Editing a minibinder against Streptomyces integration host factor

The starting design was a 90-residue minibinder that laid its first and fourth helices against an arginine-rich helix of its target, the actinobacterial-type integration host factor from Streptomyces. All structures here were predicted, and each outcome came from comparing computed interfaces, with nothing measured in the laboratory.

Target sequence: MPLQELTTSDRARALERGIALRRERARILNDVRSGHTSIGEVLSRSDYTVGRIRVKNLLKALPGIGEVRSRDLLKELGIAEQRRVQGLGVRQRRRILEMFPHGESAR

Starting binder sequence: DFFDGFPKEDKKLYLQAIEEAPTELLEEVLKELSEEEKKLFYKGIKGLKEYLKNMEKFEFTDENNKAFEVLFDVLEKLHEKAKEKARKNQ

Structure prediction before any mutation:
Amino acid sequence: MPLQELTTSDRARALERGIALRRERARILNDVRSGHTSIGEVLSRSDYTVGRIRVKNLLKALPGIGEVRSRDLLKELGIAEQRRVQGLGVRQRRRILEMFPHGESAR
Amino acid sequence: DFFDGFPKEDKKLYLQAIEEAPTELLEEVLKELSEEEKKLFYKGIKGLKEYLKNMEKFEFTDENNKAFEVLFDVLEKLHEKAKEKARKNQ
């Protein structure tokens, strides 16, 4: 019940969780950016970390795709800007895979 | 969006950690930053306050995301320094 127990311990756990989330997200996105992992390989994962990645951020990891290009691609694909990987339908996943079959930028 | 995957309650604790950090420790960490990084740090604090006030309305612009990255870099450094002090006192 003491307030100092709650404050100190809760802050440490929150920091550790945030650090872990930043590292894991950065690793996934860097693998896509470097070509070590295709966007298709990321989309095939069903784990918690991948599922919560916003599709826009995943697209922006690809070379040559910035904010404007990613927004245009989402509009073409019929995907809301806030959509997370876990919320993609089968058809939307297929269309992304057709557009980026091996991690290559769309042309 | 910087806070994707972060628990809601954790975000309040990050603000508390910054506001309650010992002044000398925070100054020590801030000396390691460039002037541009310091600007982003303070923008990150302001942005976190605005985000907590109205999460649904907050825009995660590239500049805001950069600011949150620097804010969290400072938080990590503060956390590491706090851990070192705790280890010494054991």

On the binder's first helix, Leu13 and Tyr14 covered the area around target Ala14, while Asp10 and Glu20 formed salt bridges with target Arg17 and Arg11, respectively. On its fourth helix, Phe72 and His79 lay against target Leu15, and Glu69, Asp73 and Glu76 clustered around target Arg22. The binder's N-terminal loop reached target Arg25, Arg54 and Arg84. Each variant was made from the best design so far, called the incumbent.

The first variant changed binder Tyr14 to Met and Asp62 to Tyr, and the modelled interaction became much weaker. Tyr14 had rested on target Ala14 and Leu15 and hydrogen-bonded to the Ala14 backbone, a bond methionine cannot donate. Asp62 had paired with target Lys60, although it also lay near the like charge of target Glu67. The variant could not be placed reliably on the target, so either loss may have mattered.

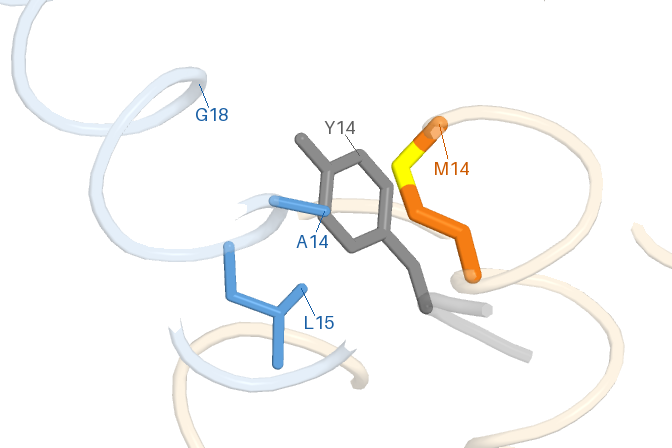
Binder Tyr14 to Met, with the old side chain in gray, the new one in orange, and target Ala14, Leu15 and Gly18 in blue. Throughout, dashed lines are the polar contacts of just the one model drawn; the description keeps to bonds found in a majority of the models.

Changing Leu13 to Phe, Phe72 to Gln and His79 to Tyr was predicted to be strongly deleterious. Binder Phe72 had spanned target Leu15, Gly18, Ile19 and Arg22, a largely nonpolar patch that a polar amide would probably cover poorly. His79 had hydrogen-bonded to target Glu16, and the longer tyrosine may not have fitted there. No dependable pose emerged to test these ideas.

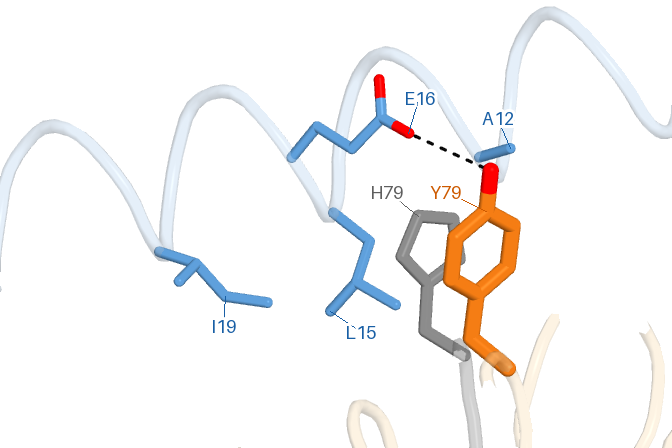
Binder His79 to Tyr beside target Ala12, Leu15, Glu16 and Ile19.

The next variant combined Asp10 to Met, Glu69 to Gln, Phe72 to Thr and His79 to Asn, and it greatly weakened the modelled interaction. It removed the charges that had paired with target Arg17 and Arg22 and exchanged the rings over target Leu15 for small polar groups. Both charge pairing and packing plausibly suffered, though the new arrangement was uncertain. The starting design remained the incumbent.

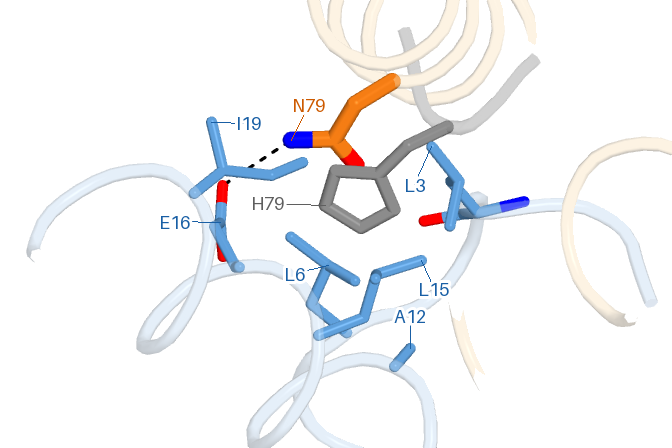
Binder His79 to Asn among target Leu3, Leu6, Ala12, Leu15, Glu16 and Ile19.

With Gly5 to Gln, Glu20 to Gln and Phe72 to Met, the modelled interaction grew stronger. The binder shifted, and Gln5 lay against target Arg25, whereas glycine had only grazed the surface. Gln20 gave up the salt bridge to target Arg11, and Met72 kept only target Arg22 from the old ring's partners. In the binder's loop, Phe2 lost contacts, Phe6 reached target Arg22, and the backbone hydrogen bond of Asp4 moved from target Arg25 to Arg52. A better-seated loop may have outweighed the losses, but no single edit could be credited. All three were carried forward.

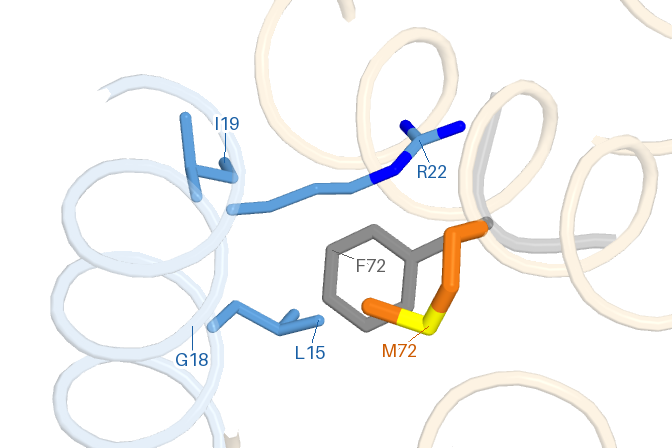
Binder Phe72 to Met with target Leu15, Gly18, Ile19 and Arg22.

Asp4 to Asn together with Tyr14 to Phe was predicted to be highly deleterious. In the incumbent, binder Asp4 formed salt bridges with target Arg54 and Arg84. Neutral Asn4 still touched target Arg84 and made backbone hydrogen bonds with target Tyr48 and Arg52, but the bridges were gone. Phe14 covered target Ala14 and Leu15 as tyrosine had, which suggests that the lost charge was the greater cost, without excluding a role for the hydroxyl.

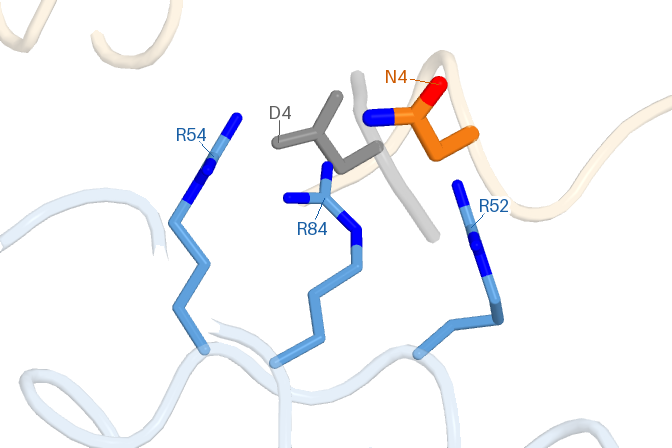
Binder Asp4 to Asn near target Arg52, Arg54 and Arg84.

A variant carrying Phe6 to Met, Asp10 to Phe and Glu76 to Asp gave a far weaker modelled interaction. Binder Phe6 had covered target Gly18 and Arg22, Asp10 had paired with target Arg17, and Glu76 had lain along target Ile19 while pairing with Arg22. The edits thus took away a ring at one site, a charge at another and some reach at the third. With no trustworthy pose, their effects could not be separated.

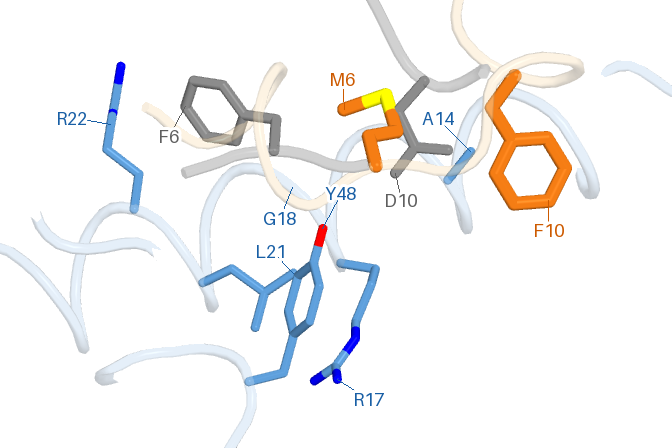
Binder Phe6 to Met and Asp10 to Phe with target Ala14, Arg17, Gly18, Leu21, Arg22 and Tyr48.

When Asp10 to Lys, Leu13 to Met, Gln16 to Ile and His79 to Phe were applied together, the predicted interaction weakened sharply. Lysine put a positive charge where the binder had faced target Arg17, and phenylalanine could not reproduce the hydrogen bond from His79 to target Glu16. The other edits altered side chains near target Arg11. Repulsion and a lost bond are reasonable explanations, but the binder's position was unresolved.

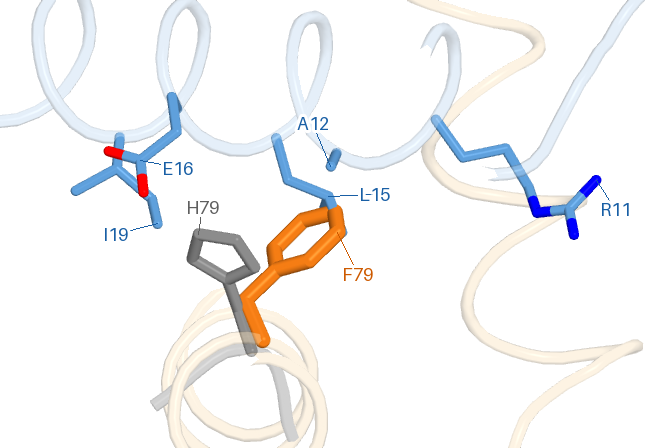
Binder His79 to Phe, overlaid on the incumbent's pose, with target Arg11, Ala12, Leu15, Glu16 and Ile19.

The combination of Asp10 to Ile, Gln20 to Glu and Glu76 to Asp was predicted to be severely deleterious. Restoring the acid that once paired with target Arg11 did not make up for the accompanying edits, and no reliable pose was found. Isoleucine could not form the salt bridge to target Arg17, while aspartate, one methylene shorter than glutamate, may have struggled to reach target Ile19 and Arg22.

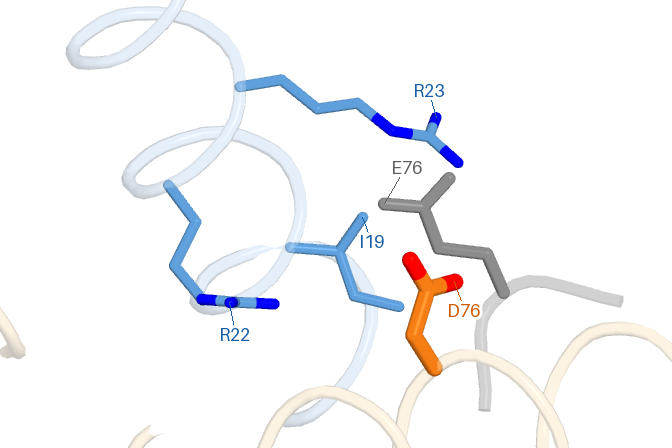
Binder Glu76 to Asp beside target Ile19, Arg22 and Arg23.

Another variant changed Asp1 to Ser, Asp4 to Tyr, Ala17 to Ser and Glu76 to Trp, leaving the modelled interaction much weaker. The replaced acids had between them paired with target Arg22, Arg54 and Arg84, whereas binder Ala17 had only brushed target Arg11 and Leu15. The new contacts could not be established, but removing so much negative charge opposite a basic surface was a likely cause.

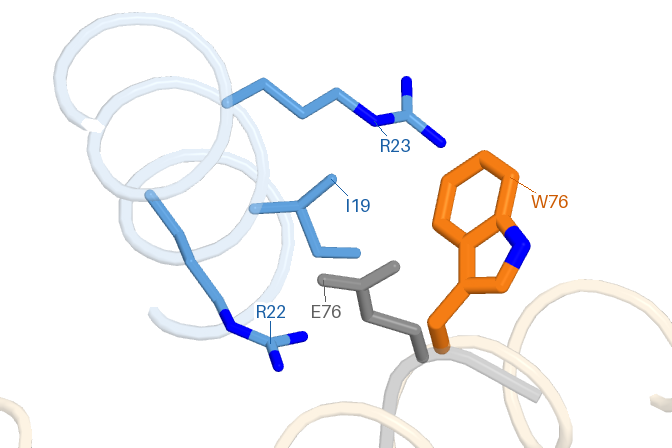
Binder Glu76 to Trp, overlaid on the incumbent's pose, with target Ile19, Arg22 and Arg23.

Glu69 to Ile with Leu75 to Met produced a large drop in the predicted strength of the interaction. Binder Glu69 had held target Arg22 through a salt bridge and a backbone hydrogen bond, while Ile69 scarcely reached it. Met75 sat on target Leu15, as leucine had. The contacts therefore pointed to the missing carboxylate, although the edits were not tried separately.

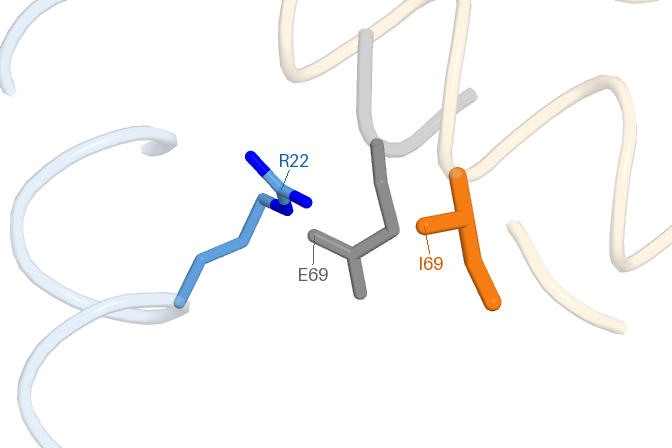
Binder Glu69 to Ile next to target Arg22.

Introducing Tyr14 to Lys, Glu69 to Thr and Asp73 to Glu was predicted to be strongly deleterious. Lysine brought a charge to the nonpolar patch at target Ala14 and Leu15. Around target Arg22, one binder acid was removed and another lengthened. Any of these could have unsettled the interface, and the prediction offered no clear arrangement to distinguish them.

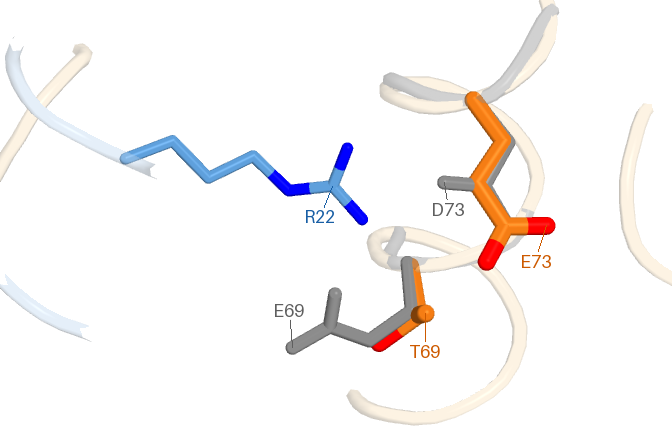
Binder Glu69 to Thr and Asp73 to Glu, overlaid on the incumbent's pose, with target Arg22.

The pairing of Phe6 to Tyr and Gln16 to Asn was predicted to be beneficial. Binder Tyr6 preserved the packing on target Gly18 and Arg22 and added a backbone hydrogen bond with target Tyr48. Asn16, despite being shorter, lay against target Arg11 and hydrogen-bonded to it, where glutamine had made only glancing contact. Elsewhere, binder Asp1 and Asp4 lost their bridges to target Arg54, while Asp1 gained a backbone hydrogen bond with target Arg84 and Glu80 paired with target Arg23. Better polar geometry at either edited site may explain the gain. This variant became the incumbent.

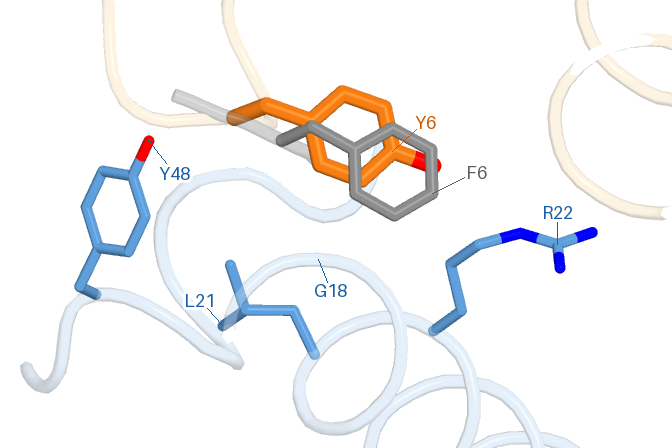
Binder Phe6 to Tyr with target Gly18, Leu21, Arg22 and Tyr48.

After Gln5 to Asp, Leu13 to Phe and His79 to Phe, the modelled interaction was far weaker. The pose shifted, with binder Asp5 forming a salt bridge to target Arg25 and Phe13 retaining only target Arg11. Phe79 extended to target Leu6 and Thr7 but left Ile19 and lost the hydrogen bond to Glu16. Binder Asp1, Asp4 and Tyr6 also lost backbone hydrogen bonds. The new contacts apparently did not repay the disturbance to the old ones.

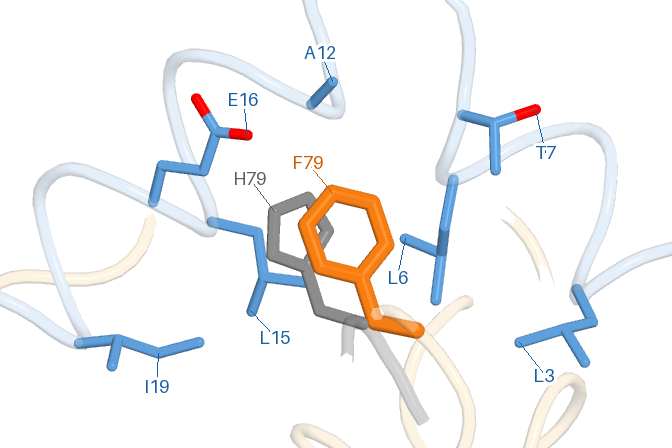
Binder His79 to Phe among target Leu3, Leu6, Thr7, Ala12, Leu15, Glu16 and Ile19.

A variant with Gln20 to Asn, Glu69 to Leu and Glu80 to Thr was predicted to be highly deleterious. Binder Gln20 had come to rest on target Arg11 in the incumbent, and the shorter Asn20 hardly met it. Leu69 and Thr80 made no lasting contact, forfeiting the salt bridges to target Arg22 and Arg23. These losses seem to have outweighed a new bridge between binder Asp4 and target Arg52.

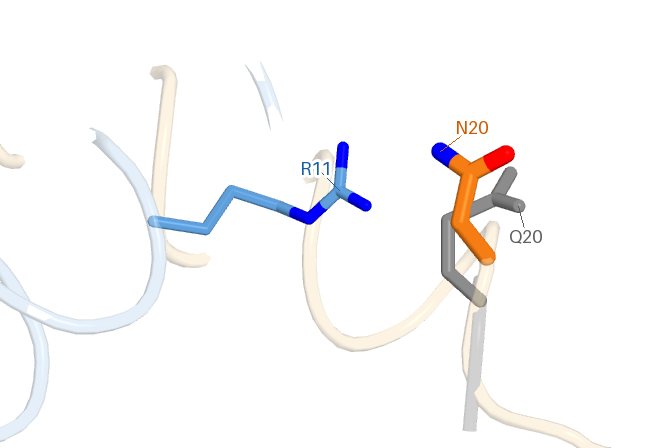
Binder Gln20 to Asn next to target Arg11.

Changing Met72 to Phe and His79 to Lys greatly weakened the modelled interaction. Binder Met72 had touched target Arg22, and His79 had fitted among target Ala12, Leu15, Glu16 and Ile19. Lysine might in principle pair with that glutamate, but it lacks histidine's compact, flat shape. The variant had no dependable pose, whereas the starting design had accommodated Phe72, so suspicion fell mainly on the lysine.

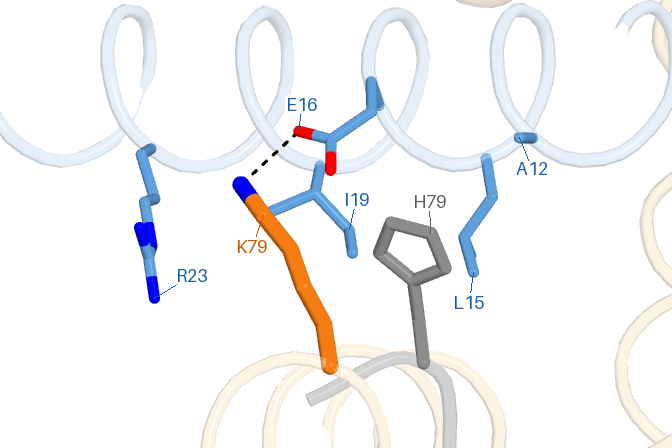
Binder His79 to Lys with target Ala12, Leu15, Glu16, Ile19 and Arg23.

The set of Lys11 to Ile, Leu13 to Phe, Ala21 to Gly and Met55 to Pro strengthened the modelled interaction. Binder Phe13 kept leucine's contacts with target Asp10, Arg11 and Ala14 and also reached target Leu6. Binder Ala17 settled onto target Arg11 and Leu15, while Tyr14 stopped packing against target Ala14 and Gln20 against target Arg11. Ile11 and Pro55 had no persistent target contact and Gly21 only skimmed target Arg11, so contacts say little about their roles. The larger ring may have helped, but Phe13 had also appeared in two much poorer variants, both of which replaced His79. Any benefit from it presumably depended on its surroundings. All four edits were kept.

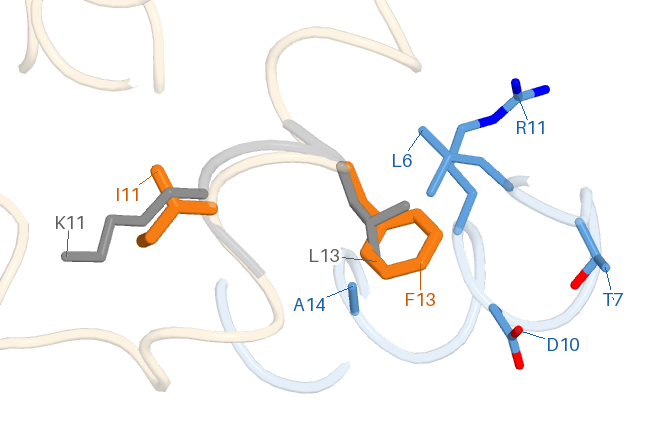
Binder Leu13 to Phe and Lys11 to Ile with target Leu6, Thr7, Asp10, Arg11 and Ala14.

That variant was the best design overall, with a confidently predicted interface and a modelled interaction far stronger than at the start. It carried Gly5 to Gln, Phe6 to Tyr, Lys11 to Ile, Leu13 to Phe, Gln16 to Asn, Glu20 to Gln, Ala21 to Gly, Met55 to Pro and Phe72 to Met.

Final binder sequence: DFFDQYPKEDIKFYLNAIEQGPTELLEEVLKELSEEEKKLFYKGIKGLKEYLKNPEKFEFTDENNKAFEVLMDVLEKLHEKAKEKARKNQ

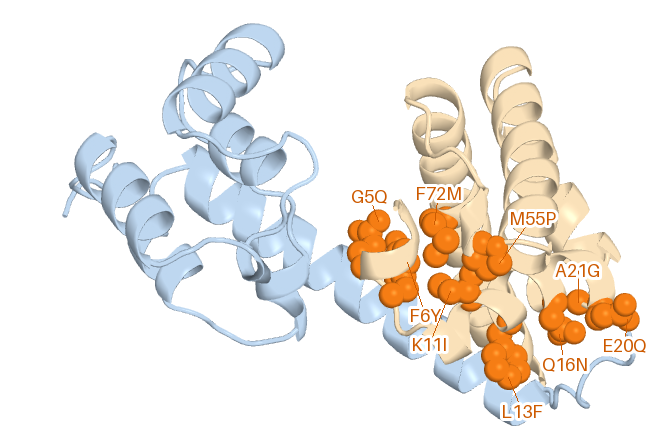
The final complex, with the target in pale blue, the binder in pale orange and the side chains that differ from the start as orange spheres.

Against this target, the predictions favor a binder that covers the nonpolar face of the target helix and meets the surrounding arginines with acids. Binder Asp4 pairs with target Arg84, Asp10 with target Arg17, and Glu69, Asp73, Glu76 and Glu80 with the patch formed by target Arg22 and Arg23. For packing, they favor aromatic rings at binder positions 6, 13 and 14, supported by a small Ala17 and nonpolar Met72 and Leu75. The preferred polar residues are Gln5 in the loop, Asn16 beside target Arg11, and His79, which combines packing with a hydrogen bond to target Glu16, also the partner of binder Lys83.

The predictions argue against removing the acids at binder positions 4, 10 and 69, shortening or enlarging Glu76, and replacing Tyr14 or His79, even with similar residues. Because edits always came in groups, these cautions are best supported at positions 10, 14, 69, 76 and 79, where different replacements repeatedly accompanied a much weaker modelled interaction.